A tryptophan sits on the surface of the Syntrophoarchaeum 8-oxoguanine DNA glycosylase/AP lyase, beside a methionine and a leucine, in a hydrophobic patch edged with charges. A 65-residue minibinder lays two helices across it. Every structure and binding outcome here comes from a prediction model, not from experiment.

Target: MWLTSKKELILEIERLLDSPVRDKVRSRMLEFDLNHRMDTEWWFDELCFCLLTANANAARVLEIWRKMKIEGLFIAGSLGEVRDALKTLGYRFYNKRALYIIEARSHLTTLKHDVTSFEEPQDARDWLCGIKGIGMKEASHFLRNVGYRDLAILDRHILRLMDEHGLINGIRWGHGLSRRRYLDIESSFRGFSQEIGLPPGELDLYLWYIKTGCVVK

Starting binder: MEDEEDIRDMIEFLMELIEEAMEIREEMKHGGGRSRSSLQARMEFLLEFIIDIAASIRRKAKRRR

Predicted starting complex, target first:
Amino acid sequence: MWLTSKKELILEIERLLDSPVRDKVRSRMLEFDLNHRMDTEWWFDELCFCLLTANANAARVLEIWRKMKIEGLFIAGSLGEVRDALKTLGYRFYNKRALYIIEARSHLTTLKHDVTSFEEPQDARDWLCGIKGIGMKEASHFLRNVGYRDLAILDRHILRLMDEHGLINGIRWGHGLSRRRYLDIESSFRGFSQEIGLPPGELDLYLWYIKTGCVVK
Amino acid sequence: MEDEEDIRDMIEFLMELIEEAMEIREEMKHGGGRSRSSLQARMEFLLEFIIDIAASIRRKAKRRR
């Protein structure tokens, strides 16, 4: 593995900002703003998206999630119906993740109210981490997808990219981040986002585009 | 009642999205600052979002019995 400079990464992001990719990213960011205006059931569907992205490719999960959402399965499907839909649609961890979805329903009716009651998004994130299957990364991802722009979504790809470009060091691969380490790396990510002039949640989309050639969710 | 108010709010939101879709259609016909492929991608996004809202309204309406 070779290291590339932070300057090379900035130049690539700046190139994308001057390209049609900018319109696609802005459209995705608008989608997250629209999600913020929706009700608690809509927010629960978004939470289920993040439950399904753990240990899975986000693009594949997006197609599965859309089909299940339109059928109302996250809100009202039985454990068997959710599990069988995940299995039939090709989701590998269908047993465990179906259980997480059903158990998360204890929060369904109040989810939006509970999240929006926190003055600081970081406190909402800590509260979300009490939900089985939701860690710091999943909580940050959910909050971004319902309109909170200033949290870093520190998944394996983002961490590897930061490490490769010298933005962080000392990553212990194969292990989750402690809360303290997550916050420390997030501070570095914010510094980088400020240098570029983008909110962390938007910068994440460009970094994923560099890897995938697609504007992800 | 909460569901009734939620449905009304969602319908008003649908109206906003339909208005944006109409603006995009006019821009595609007459030309503007955005490329045709960008406008087509935006239209596709709006229509998918509209379909999802309509499905949510339908599910809420069925529960009222």

Each round alters the reference, the best design so far, and its swaps carry forward only if it ranks better.

## Round 1: E20Q, F49V

The binder's Glu20 has no steady target contact, while Phe49 rests on the patch itself: target Leu34, Met38 and Trp42. The variant ranks far worse and cannot be confidently placed. Valine is probably too short to cover the patch, though E20Q may contribute.

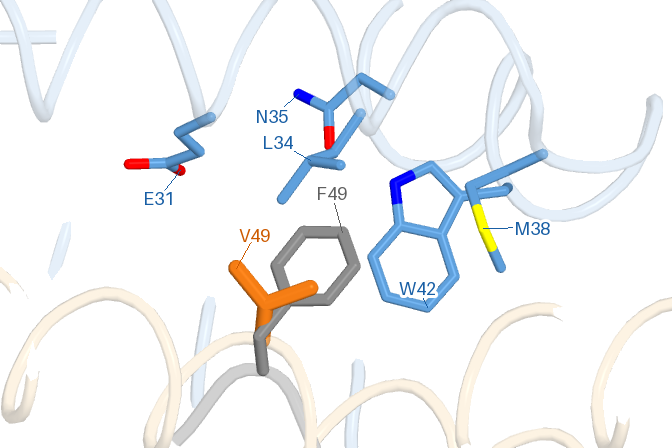
F49V, with the old side chain gray and the new orange, near target Leu34, Met38 and Trp42 in blue. Here and below, any dashes link polar atoms that lie close in one sampled model; the description keeps to bonds found in a majority of the models.

## Round 2: F45N, R63Q

Binder Phe45 lies against target Glu31 and Leu34, and Arg63 forms a salt bridge with target Glu41. Predicted affinity falls steeply, leaving no reliable pose. Asparagine's short reach, the lost charge pair, or both could be responsible.

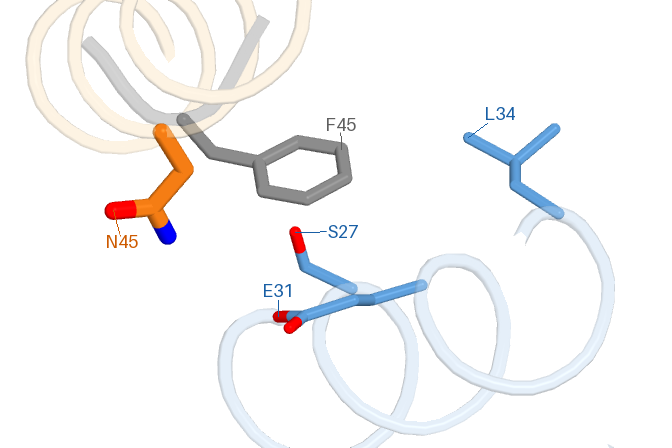
F45N, laid onto the earlier pose, near target Ser27, Glu31 and Leu34.

## Round 3: F13V, I53F

Binder Phe13 covers target Leu34, Arg37 and Met38, while Ile53 meets target Met38 and Trp42. The pair underperforms badly in silico, and its placement is uncertain. Valine may leave a gap, or phenylalanine may crowd the patch.

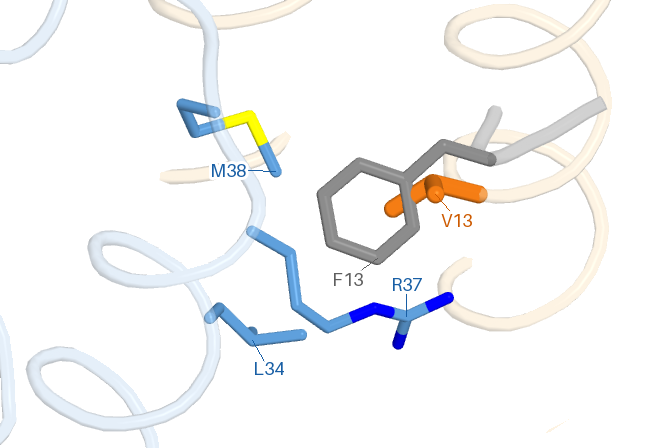
F13V beside target Leu34, Arg37 and Met38.

## Round 4: E20A, F45R, A55Q

Binder Glu20 lacks a steady partner, Phe45 touches target Glu31 and Leu34, and Ala55 sits against target Ile70. This design ranks far worse. With no trustworthy pose, the cause is unclear, though arginine or glutamine may fit poorly against those hydrophobic neighbours.

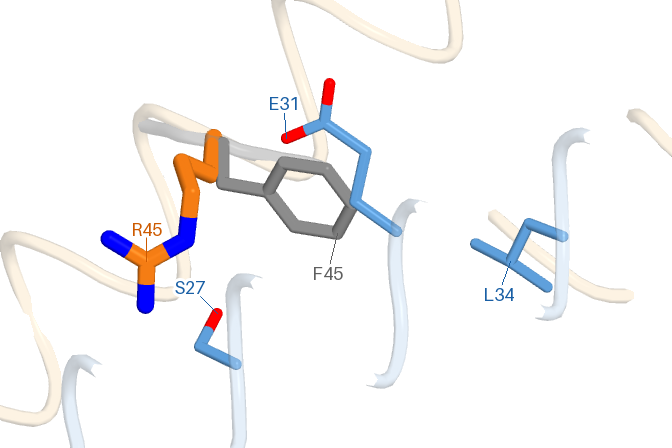
F45R, laid onto the earlier pose, near target Ser27, Glu31 and Leu34.

## Round 5: A41S, S56Y

Neither Ala41 nor Ser56 of the binder touches the target consistently. Predicted affinity rises, and this becomes the reference.

Tyr56 packs against target Met38, Asp39 and Trp42, hydrogen bonding to Asp39 and the Trp42 backbone. Ser41 grazes target Asp23 and Ser27, and binder Ser38 gains a hydrogen bond to Asp23, though some packing elsewhere is lost. Tyrosine's ring and hydroxyl plausibly suit the patch's polar edge, but neither swap is tested alone.

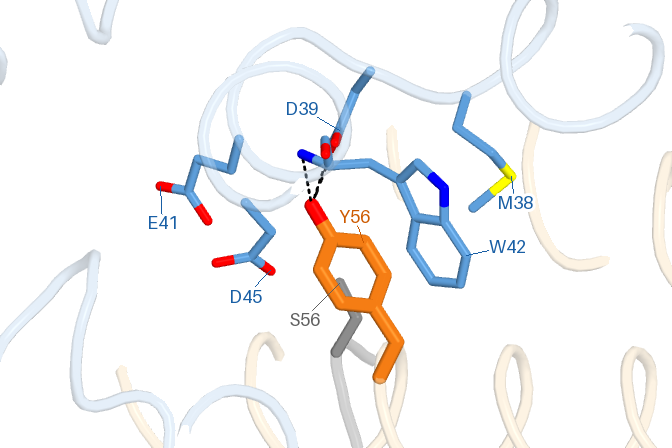
S56Y among target Met38, Asp39, Glu41 and Trp42.

## Round 6: I53L, R59F

Binder Ile53 contacts target Met38, and Arg59 hydrogen bonds to the backbone of target Ile70. The variant outperforms the reference in silico and replaces it.

Leu53 keeps the Met38 contact, Phe59 settles on target Gly72, Ile75 and Ala76, and binder Ala55 again meets Ile70. Covering this second nonpolar surface may explain the gain, although leucine's shape could also help.

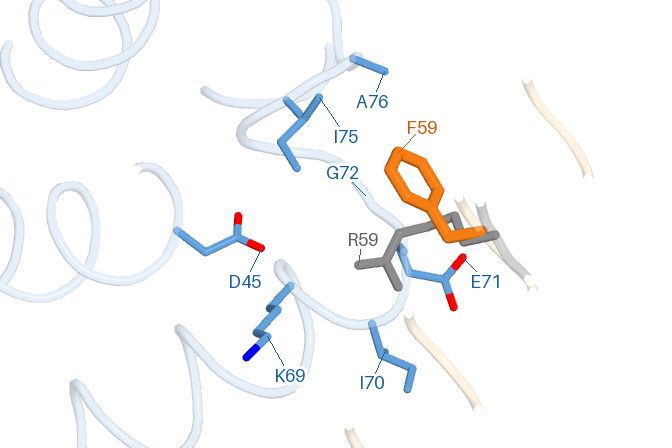
R59F near target Ile70, Gly72, Ile75 and Ala76.

## Round 7: S41L, F59Y, K60Q

Binder Ser41 brushes target Asp23, Lys24 and Ser27, Phe59 covers the second surface, and Lys60 forms salt bridges with target Asp39 and Glu41. The ranking is about level, so the reference stays.

Leu41 leans on target Asp23 and Lys24, Tyr59 retains only target Gly72, and Gln60 hydrogen bonds to target Glu41. Gains and losses may cancel.

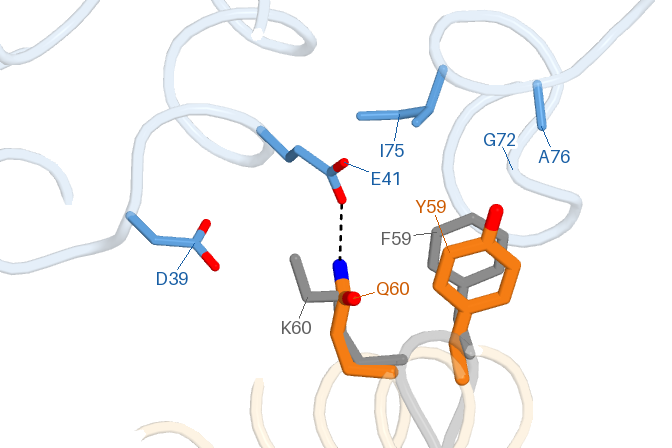
F59Y and K60Q with target Asp39, Glu41, Gly72, Ile75 and Ala76.

## Round 8: D9N, S38E, F45Q

Binder Asp9 makes no lasting contact, Ser38 hydrogen bonds to target Asp23, and Phe45 now lies on target Ser27 and Glu31. The design ranks better, and all three swaps carry forward.

Gln45 keeps that packing and adds a hydrogen bond to Glu31. Glu38 makes a backbone hydrogen bond with Asp23 despite their like charges, while Asn9 remains unengaged. Binder Ser37 also bonds to Asp23, and binder Ser41 and Arg42 gain backbone hydrogen bonds with Ser27. This polar network probably helps. Glutamine may fit where shorter asparagine and longer arginine do not, but each comes with different companion swaps.

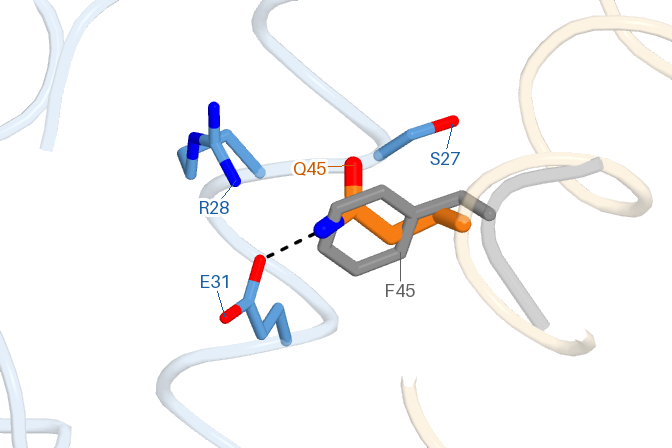
F45Q beside target Ser27, Arg28 and Glu31.

## Round 9: S37R, D52Y

Binder Ser37 hydrogen bonds to target Asp23, and Asp52 skims target Trp42. Predicted affinity holds roughly steady, and neither swap is kept.

The new arginine contacts target Pro20, and Tyr52 reaches target Arg66, Lys69 and Ile70. Binder Glu38 trades its Asp23 bond for a salt bridge with target Arg26. The added contacts seem only to offset those lost.

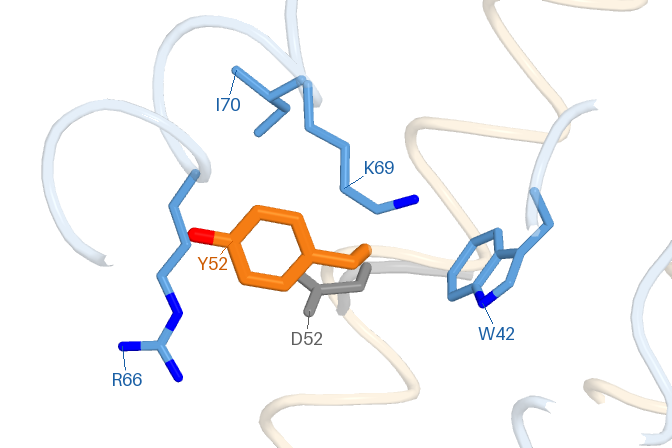
D52Y near target Trp42, Arg66, Lys69 and Ile70.

## Round 10: F13L, E16A

Binder Phe13 spans target Leu34, Arg37 and Met38, and Glu16 forms a salt bridge with that arginine. The variant ranks worse.

Leu13 only just reaches target Arg37 and Met38, and Ala16 has no steady partner. As with valine earlier, a smaller residue at 13 seems to cover too little, though the missing salt bridge may matter too.

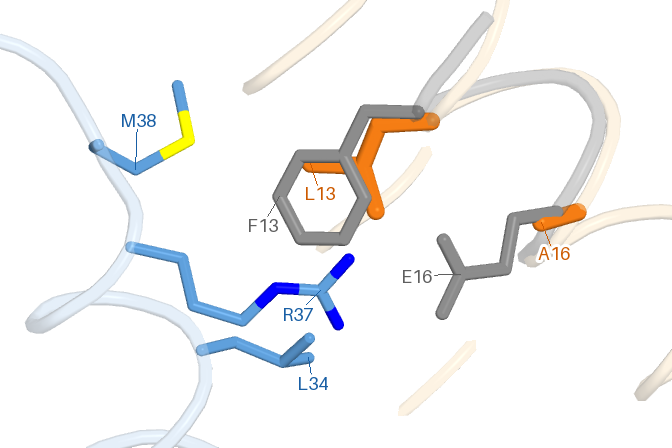
F13L and E16A facing target Leu34, Arg37 and Met38.

## Round 11: F49Y, Y56E

Binder Phe49 occupies the central patch, while Tyr56 contacts target Met38, Asp39, Glu41 and Trp42. Predicted affinity falls sharply, and no dependable pose emerges. Glutamate is probably repelled by target Asp39 and Glu41, and a hydroxyl at 49 may be costly to bury.

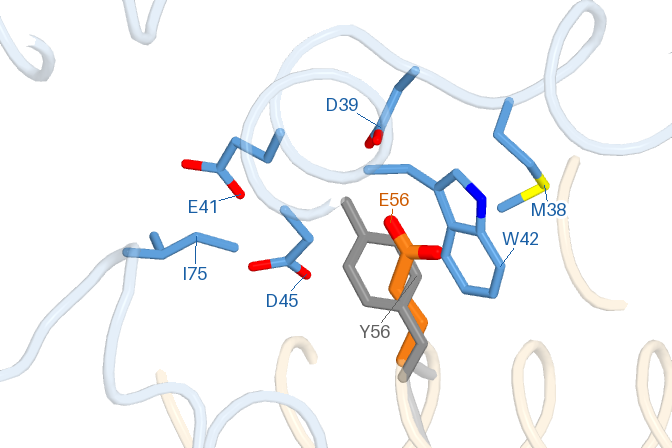
Y56E, laid onto the earlier pose, near target Met38, Asp39, Glu41 and Trp42.

## Round 12: S37R, F49R

Binder Ser37 bonds to target Asp23, and Phe49 covers target Leu34, Met38 and Trp42. In silico, this variant underperforms by a wide margin.

Arg49 keeps only Leu34, the binder's Arg37 finds no stable partner, and neighbouring contacts with target Asp23 and Ser27 disappear. Since S37R is tolerated in round 9, placing a charge on the hydrophobic patch is the likelier cause.

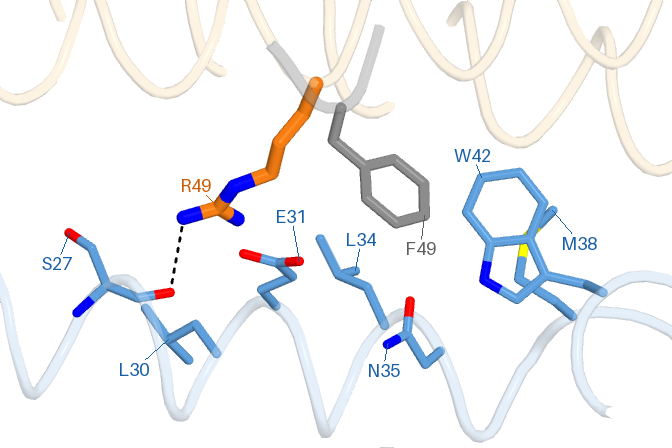
F49R with target Leu34, Met38 and Trp42.

## Round 13: L17F, D52E

Binder Leu17 touches target Leu34, and Asp52 grazes target Trp42. The result ranks far worse.

Glu52 forms salt bridges with target Arg66 and Lys69 but approaches the like-charged target Glu31. Phe17 contacts Leu34 while binder Phe13 loses it, and the backbone bonds with target Ser27 vanish. Crowding or repulsion may outweigh the several new contacts.

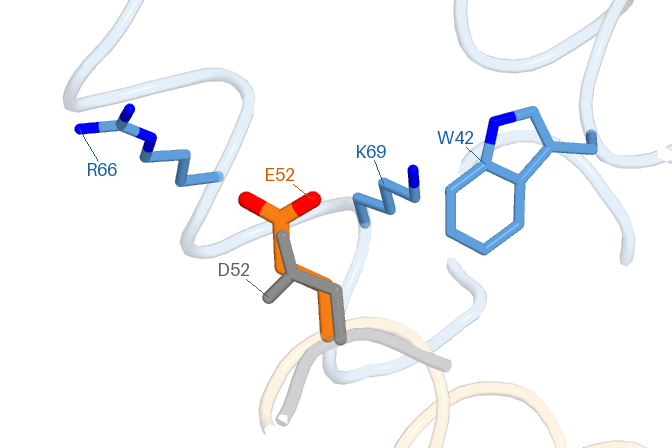
D52E near target Trp42, Arg66 and Lys69.

## Round 14: E38W, R42K

Binder Glu38 sits against target Asp23, while Arg42 contacts target Ser27 and Leu30. Predicted affinity is essentially unchanged, and the reference stands.

Trp38 keeps the backbone bond and spreads over target Asp23, Arg26 and Ser27. Lys42 still meets Leu30, but the backbone bonds with Ser27 are lost, perhaps cancelling the extra packing.

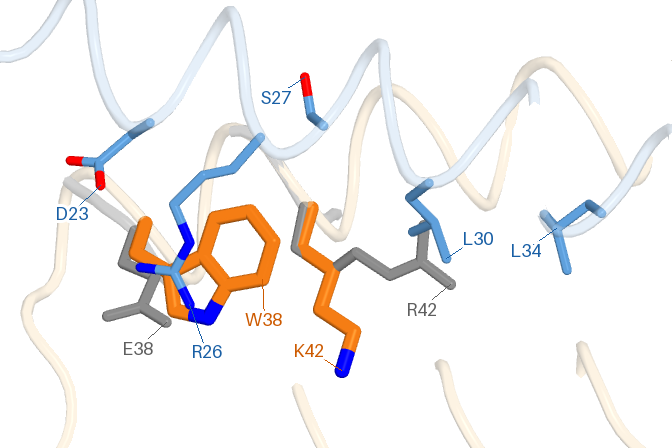
E38W and R42K beside target Asp23, Arg26, Ser27 and Leu30.

## Round 15: S41I, Y56Q

Binder Ser41 engages target Asp23 and Ser27, and Tyr56 lies across target Met38, Asp39, Glu41 and Trp42. The variant underperforms in silico.

Gln56 retains only Trp42, without tyrosine's hydrogen bonds. Ile41 contacts target Asp23 and Lys24, but the surrounding hydrogen bonds to Asp23 and Ser27 are lost. Either change could explain the decline.

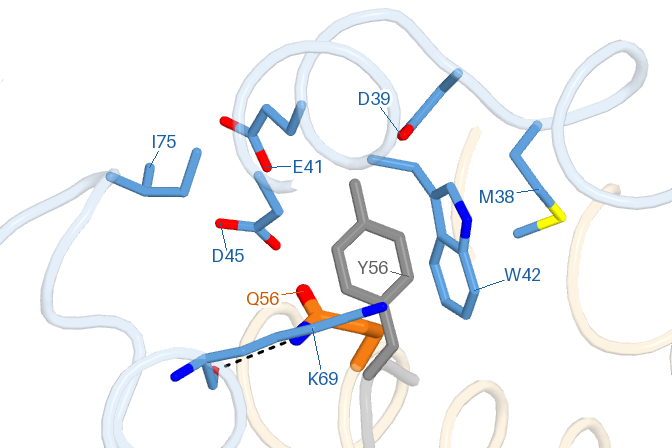
Y56Q among target Met38, Asp39, Glu41 and Trp42.

## The resulting design

The best design comes from round 8. It carries D9N, S38E, A41S, F45Q, I53L, S56Y and R59F, ranks far better than the start, and has a confidently predicted interface.

Final binder: MEDEEDIRNMIEFLMELIEEAMEIREEMKHGGGRSRSELQSRMEQLLEFIIDLAAYIRFKAKRRR

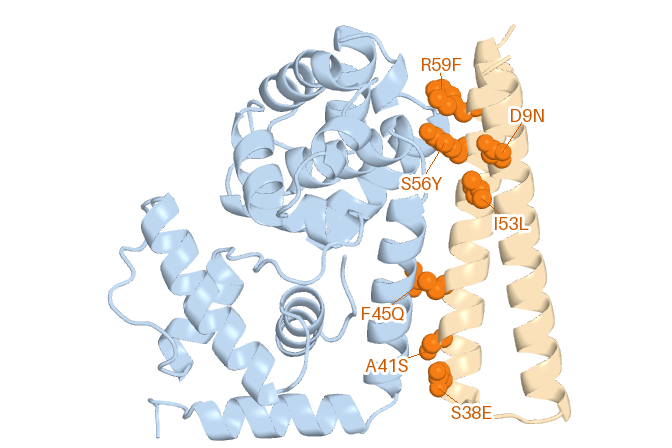
The final complex, with the target pale blue, the binder pale orange and the changed side chains as orange spheres.

The predictions favor phenylalanines at binder positions 13 and 49 over the central patch, supported by Met10, Leu17 and Leu53. They favor tyrosine at 56, where packing meets hydrogen bonding, and an aromatic ring at 59 near target Gly72. At the rim, polar binder residues such as Ser37, Ser41 and Gln45 suit target Asp23, Ser27 and Glu31, while the binder's Glu16, Lys60 and Arg63 pair with opposite charges.

Because the swaps come in groups, these preferences remain inferences. The predictions argue against shrinking the binder's Phe13, making 49 small or polar, enlarging 17 while lengthening the acid at 52, or replacing Tyr56 with a flexible polar side chain, especially an acidic one.